Client: My target is the transcription elongation factor Spt4 from Schizosaccharomyces pombe.

Its sequence: MDKLNRTRSRACLICGIVLPHSVFANKGCPNDGVDDVETFTSPVFEGIMAMMSPTESWVARWQRIDTFTPGIYATRVQGVLNEDVVESLRRRGINYRPRNGTSWD

My starting antibody Fv: VH: EVQLVESGAEVKKPGSSVKVSCKASGDIFGIGRFSWVRQAPGQGLEWMGGIFPLIDKTNYAQKFQGRVTITADESTSTAYMELSSLRSEDTAVYYCARMPFKSPLLKNSEERRGVWGQGTTVTVSS VL: QSALTQPASVSGSLGQSVTISCTGSSSYIGDDNSVSWYQQHPGKAPNLMIYDTDRQSGVSNRFSGSKSGNTASLTISGLQAEDEADYYCSSYNEDKIRVFGGGTKLTVL

Where does it sit?

Consultant: In the model, the heavy chain covers an acidic loop bearing Asp32, Asp35 and Asp36, plus helical surface around Phe40 and Arg92. The light chain meets the helix around Asn26 and also reaches Asp35. Every structure and binding outcome here comes from computation rather than experiment. Antibody residues carry H: or L: and are numbered sequentially along each chain; unprefixed residues are the target's.

Client: Is H:F52L something I'd regret ordering, binding-wise?

Consultant: Not really; predicted binding is about unchanged. In CDR-H2, H:Phe52 rests against Asp36 and Phe40, which the smaller leucine only grazes. New contacts nearby, including H:Leu54 against Val85, may compensate. The starting design remains our baseline, the best so far.

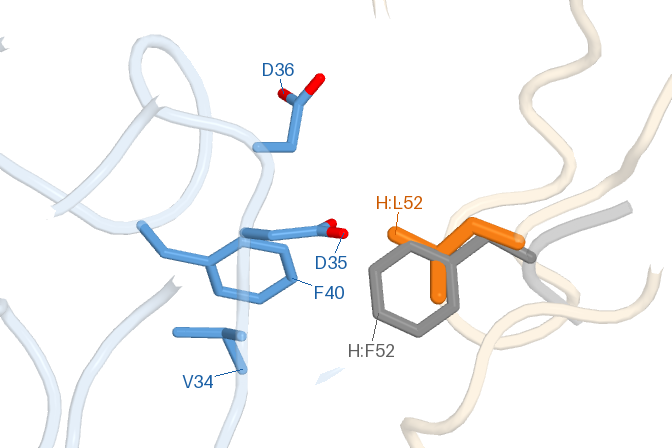
H:F52L beside Asp35, Asp36 and Phe40, with the old side chain gray, the new one orange and target residues blue. Throughout, dashed lines are the polar contacts of just the one model drawn; the text goes by what most predictions agree on, which may be fewer bonds.

Client: I need a binder at least as good as the baseline. Does H:L105Y + L:D32L clear that bar?

Consultant: Yes, it is predicted to match it. In CDR-H3, H:Leu105 bonds to Asn31 backbone to backbone and touches Asp32, Phe68 and Ile94. The pose shifts, and tyrosine instead hydrogen-bonds along Thr67 to Thr69. In CDR-L1, L:Leu32 loses the aspartate's bond to Ser22 but reaches Asn26 and Lys27. The exchanges seem to balance, and the baseline stays.

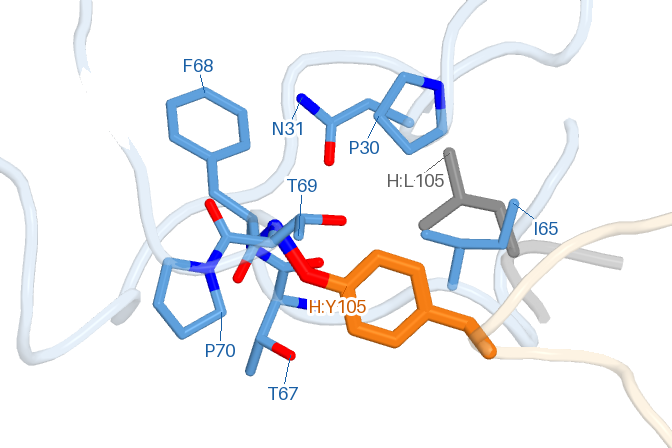
H:L105Y near Asn31, Phe68 and Thr69, with the old binder laid onto the new pose.

Client: Does H:I55V + H:P104R give better affinity than the baseline?

Consultant: No, about equal predicted affinity. Valine keeps H:Ile55's contact with Phe40, giving up Asp36 and Thr39 for Val85. Where H:Pro104 leans on Asn31, arginine bonds to its backbone and forms a salt bridge with Asp32. Neighboring H:Ser103 loses its own bond to Asn31, possibly offsetting that. Neither mutation is kept.

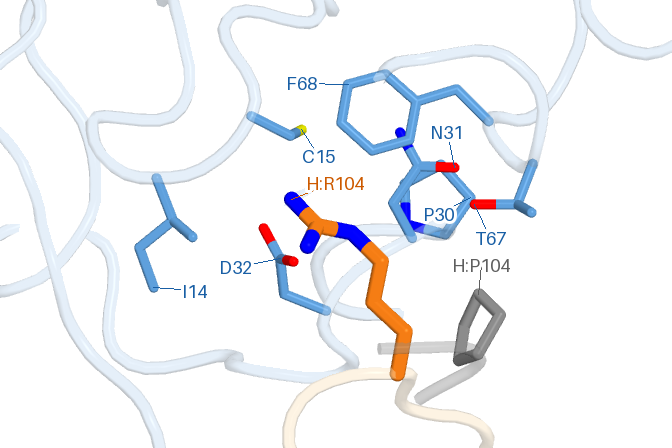
H:P104R with Asn31, Asp32 and Phe68.

Client: Does L:K96T reduce binding?

Consultant: Yes, it is predicted to. From CDR-L3, L:Lys96 hydrogen-bonds to the backbones of Ala25 and Asp35. Threonine makes no stable contact, the pose shifts, and CDR-H3 loses contacts with Asn31 and Asp32. The long, positive lysine probably anchors the antibody beside the acidic loop, and it stays.

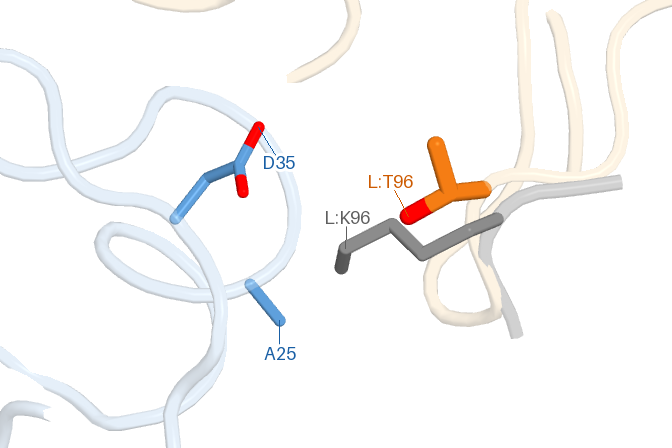
L:K96T with Ala25 and Asp35.

Client: What is the expected outcome of H:L54I + H:P104A?

Consultant: Likely improved binding relative to the baseline. H:Leu54 lies against Phe40, Ser88 and Leu89, whereas isoleucine meets Arg92. H:Ala104 replaces proline's packing against Asn31 with backbone hydrogen bonds to Pro30 and Asn31. Alanine has the backbone NH that proline lacks, which may help the loops pair, but neither mutation can be credited alone. This mutant becomes the baseline.

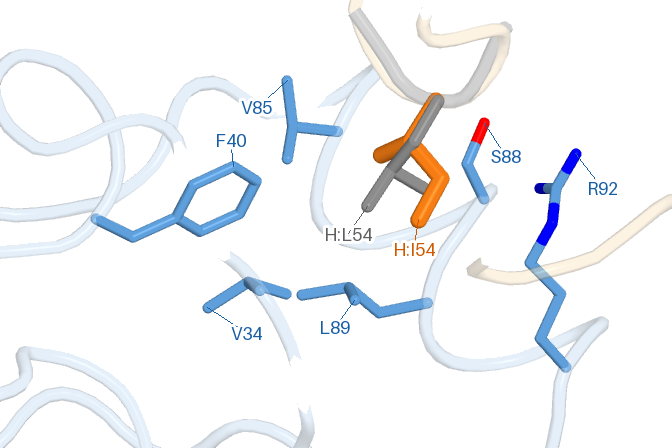
H:L54I among Phe40, Ser88, Leu89 and Arg92.

Client: Can you tell me whether L:Y92R improves affinity?

Consultant: Yes, predicted affinity improves slightly. In CDR-L3, L:Tyr92 hydrogen-bonds to Asp35 and the Asn26 backbone. Arginine keeps the backbone bond and forms a salt bridge with Asp35. This acidic spot may prefer a more polar side chain to tyrosine's large ring. The mutation is carried forward.

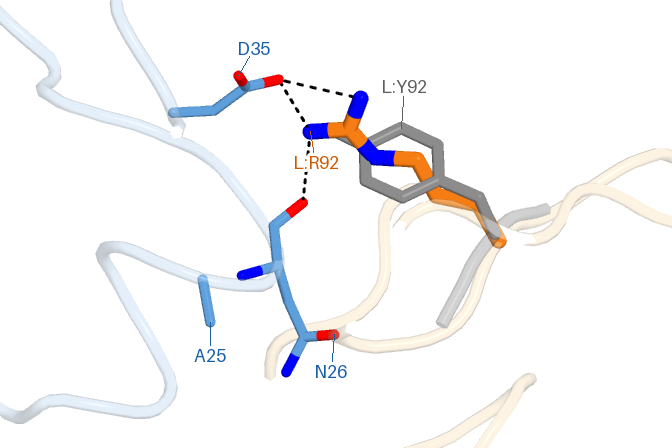
L:Y92R beside Asn26 and Asp35.

Client: Would I regret ordering H:I55R?

Consultant: Not really; computed binding holds level. H:Ile55 nestles among Asp36, Thr39, Phe40 and Val85. Arginine exchanges the hydrophobic contacts for a salt bridge with Asp36 and a hydrogen bond to Thr39, apparently an even trade on this mixed surface. Isoleucine stays.

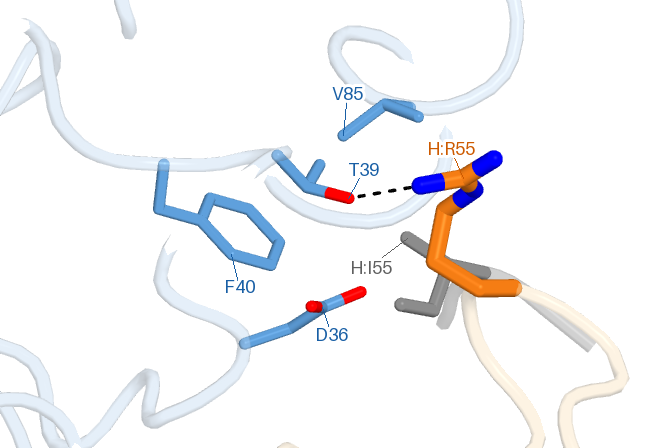
H:I55R with Asp36, Thr39, Phe40 and Val85.

Client: Is the H:F52L + L:D32Y mutant at least as good as the baseline?

Consultant: Yes, it matches it in the predictions. Leucine again loosens the contact with Asp36 and Phe40. L:Tyr32 drops the aspartate's bond to Ser22, bonds to Arg6 and spreads onto Asn26 and Lys27, while L:Arg92 loses its bond to Asn26. The broader coverage brings no net gain, so neither is adopted.

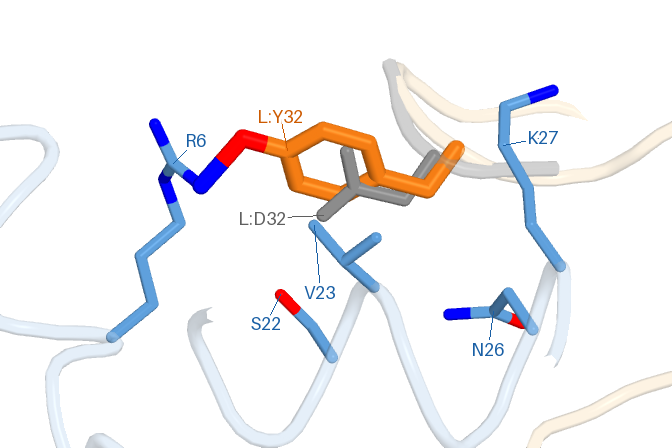
L:D32Y with Arg6, Ser22, Asn26 and Lys27.

Client: Does H:K102I give better affinity?

Consultant: No, modelled affinity is about equal. Lysine and isoleucine both just brush Cys29, Pro30 and Gly33, which suggests that charge matters little at this CDR-H3 position. The baseline stands.

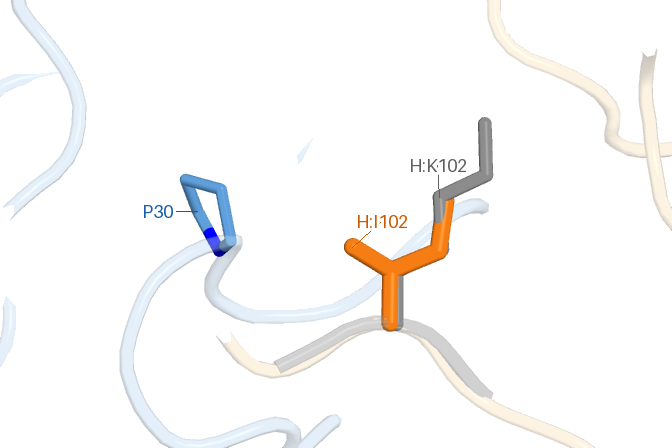
H:K102I near Pro30.

Client: Does H:F52L alone reduce binding on the current baseline?

Consultant: No, binding is predicted to hold. Phenylalanine's packing against Asp36 and Phe40 again dwindles to a light touch, while H:Asp27 gains a salt bridge with Arg92. The ring seems dispensable, but leucine offers no advantage and is not kept.

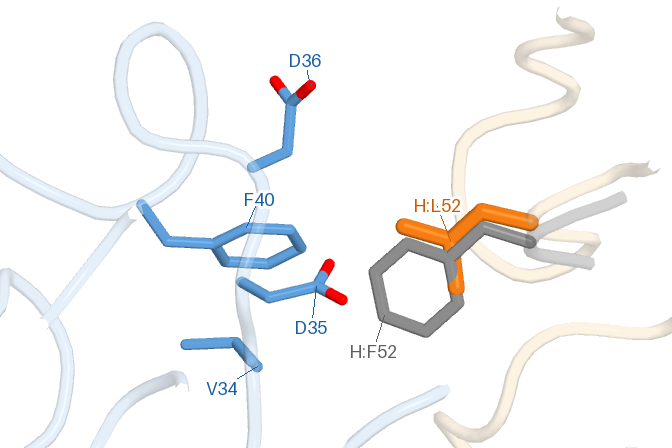
H:F52L with Val34, Asp35, Asp36 and Phe40.

Client: Give me the expected outcome of H:A104P + H:E111Y.

Consultant: Binding is likely impaired relative to the baseline. Proline still touches Asn31 but forfeits alanine's backbone bonds to Pro30 and Asn31. Further along CDR-H3, H:Glu111 has no lasting contact, whereas tyrosine reaches Arg92. The lost backbone pairing is a plausible cause, though the tyrosine could contribute. Both are dropped.

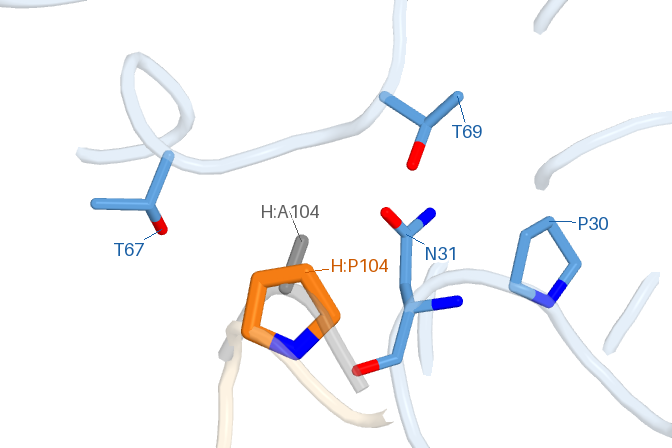
H:A104P beside Pro30 and Asn31.

Client: Could you say whether H:A104P + L:S34Y improves affinity?

Consultant: No, predicted affinity drops. The same backbone bonds disappear. In CDR-L1, tyrosine leans on Lys27 where L:Ser34 hydrogen-bonds to it, and the salt bridge from L:Asp52 to Lys27 goes too. Proline is common to both setbacks, which casts suspicion on it without isolating it. The baseline stays.

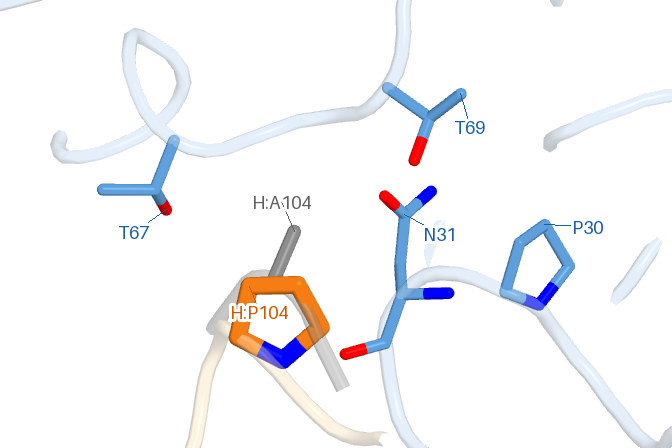
H:A104P with Pro30, Asn31, Thr67 and Thr69.

Client: Is L:R92H an order I'd regret?

Consultant: Not really; expected binding is about the same. Histidine rests against Asn26, without arginine's bond to that backbone or its salt bridge with Asp35. The bridge therefore looks optional, perhaps because new heavy-chain contacts with Asp36, Ile65 and Thr67 compensate. Arginine remains.

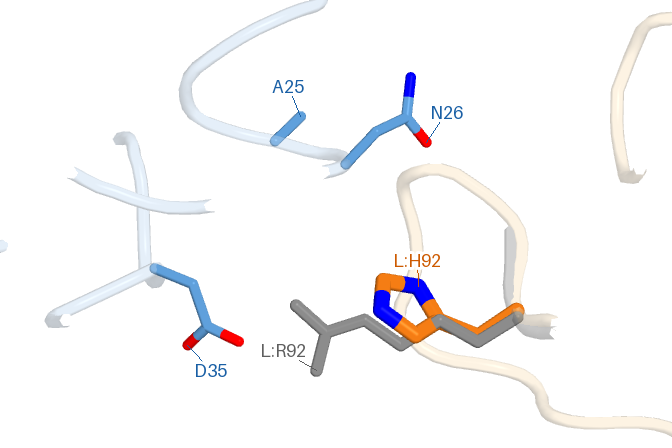
L:R92H with Ala25, Asn26 and Asp35.

Client: Does L:N33S + L:S34Y meet the bar set by the baseline?

Consultant: Yes, it is computed to match it. Serine loses L:Asn33's hydrogen bond to Asn26 and only skims Lys27, while tyrosine again replaces the bond to Lys27 with packing. A new salt bridge between L:Glu94 and Arg6 may offset those losses. The tyrosine is tolerated here, adding to the case against H:Pro104, but neither mutation is kept.

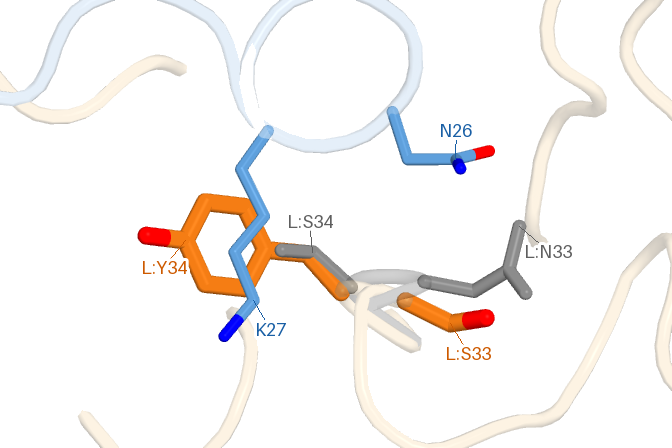
L:N33S + L:S34Y beside Asn26 and Lys27.

Client: Does H:K102Y offer better affinity than the baseline?

Consultant: No, predicted affinity is about equal. Tyrosine settles against Pro30, which lysine only grazes. Aromatic rings often suit proline, but this position seems indifferent among lysine, isoleucine and tyrosine. Lysine stays.

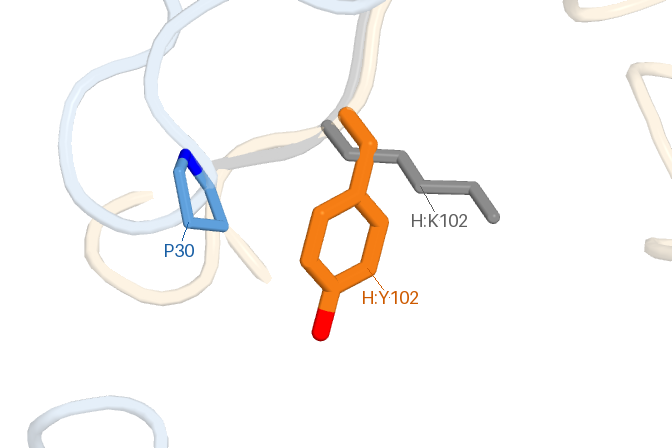
H:K102Y beside Pro30.

Client: Does H:F29Y weaken binding?

Consultant: No, modelled binding holds. In CDR-H1, H:Phe29 hardly reaches Arg92. Tyrosine hydrogen-bonds to it, but through its backbone, so the added hydroxyl has no evident partner on the target. The baseline is unchanged.

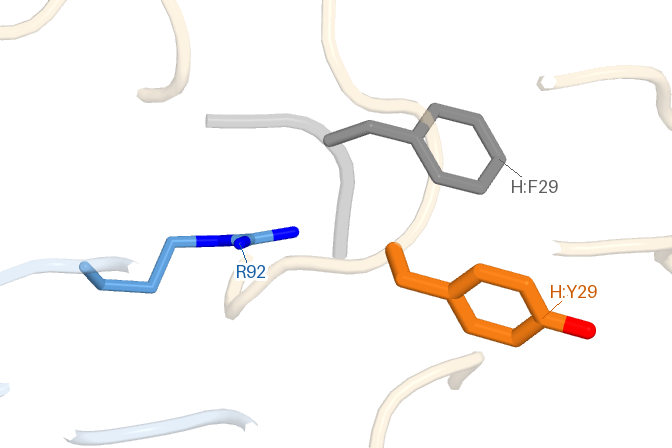
H:F29Y near Arg92.

Client: What should I expect from L:E94V?

Consultant: Binding is likely comparable to the baseline. In CDR-L3, L:Glu94 touches Ala25 and hydrogen-bonds to Asn26. Valine keeps the Ala25 contact and bonds to Asn26 through its backbone, so the carboxylate appears unnecessary. With nothing gained, glutamate stays.

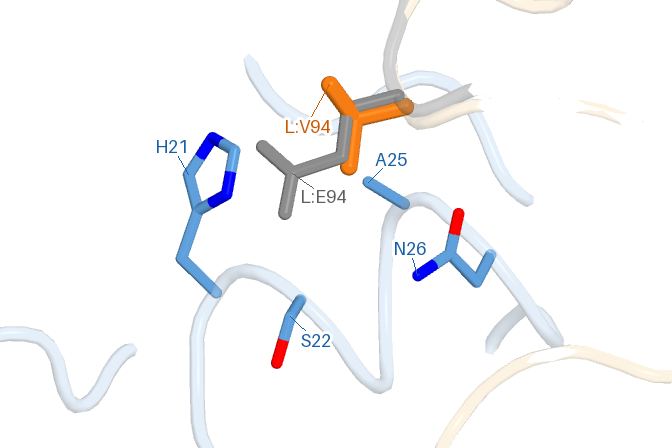
L:E94V with Ala25 and Asn26.

Client: Tell me whether H:I55E improves affinity.

Consultant: No, predicted affinity drops slightly. Glutamate retains isoleucine's contacts with Asp36, Thr39 and Phe40 and bonds to Thr39, but leaves Val85 and puts a negative charge beside Asp36. Since arginine is tolerated here, as is valine in a double mutant, repulsion is a reasonable explanation. Isoleucine is retained.

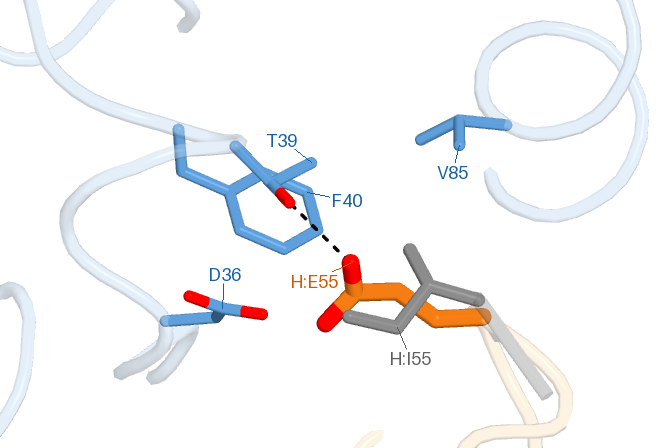
H:I55E among Asp36, Thr39, Phe40 and Val85.

Client: Would I regret ordering H:F101V, binding-wise?

Consultant: No, it slightly improves predicted binding. Both side chains sit against Gly33 from CDR-H3, so the local contacts do not explain the gain. Elsewhere, the H:Ile54 backbone bonds to Ser88 and L:Glu94 pairs with Arg6, but both also appear with the neutral H:K102Y. Valine joins the baseline.

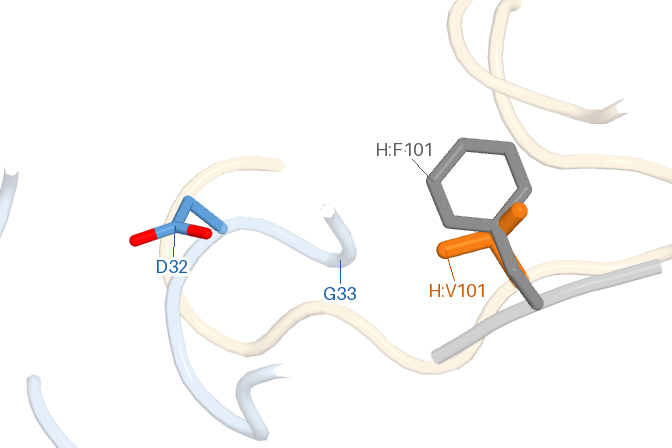
H:F101V beside Asp32 and Gly33.

Client: Which design is best overall?

Consultant: The one carrying H:L54I + H:F101V + H:P104A + L:Y92R. It is predicted to bind far better than the starting design, and its interface is modelled with confidence.

Its sequence: VH: EVQLVESGAEVKKPGSSVKVSCKASGDIFGIGRFSWVRQAPGQGLEWMGGIFPIIDKTNYAQKFQGRVTITADESTSTAYMELSSLRSEDTAVYYCARMPVKSALLKNSEERRGVWGQGTTVTVSS VL: QSALTQPASVSGSLGQSVTISCTGSSSYIGDDNSVSWYQQHPGKAPNLMIYDTDRQSGVSNRFSGSKSGNTASLTISGLQAEDEADYYCSSRNEDKIRVFGGGTKLTVL

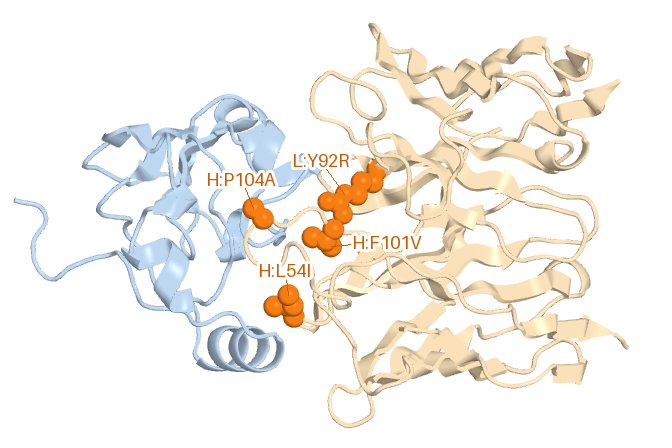
The whole final complex, with the target pale blue, the binder pale orange and side chains that differ from the start as orange spheres.

Client: So what does this target want from a binder?

Consultant: The predictions favor positive and polar partners around the acidic loop. H:Arg33 and L:Arg92 pair with Asp35, H:Lys57 pairs with Asp36, and L:Lys96 reaches the Ala25 and Asp35 backbones. Histidine can stand in for L:Arg92, but L:Lys96 is worth preserving.

In CDR-H3, they favor backbone pairing with Pro30 and Asn31 through H:Ala104 and H:Leu105, with a slight preference for compact H:Val101 against Gly33. Alanine's benefit is inferred from double mutants, and replacing proline is no guarantee, since the mutant with H:Arg104 only breaks even.

In CDR-H2, the favored design sets hydrophobic H:Phe52 and H:Ile55 against Phe40, and H:Ile54 against Leu89 and Arg92. There is latitude here, with H:Leu52 and H:Arg55 both tolerated. Extra contacts from light-chain position 32 or heavy-chain positions 29 and 102 bring no evident predicted gain.

The predictions argue against shortening L:Lys96 to threonine, restoring proline in place of H:Ala104 and, more mildly, putting an acid at heavy-chain position 55 beside Asp36.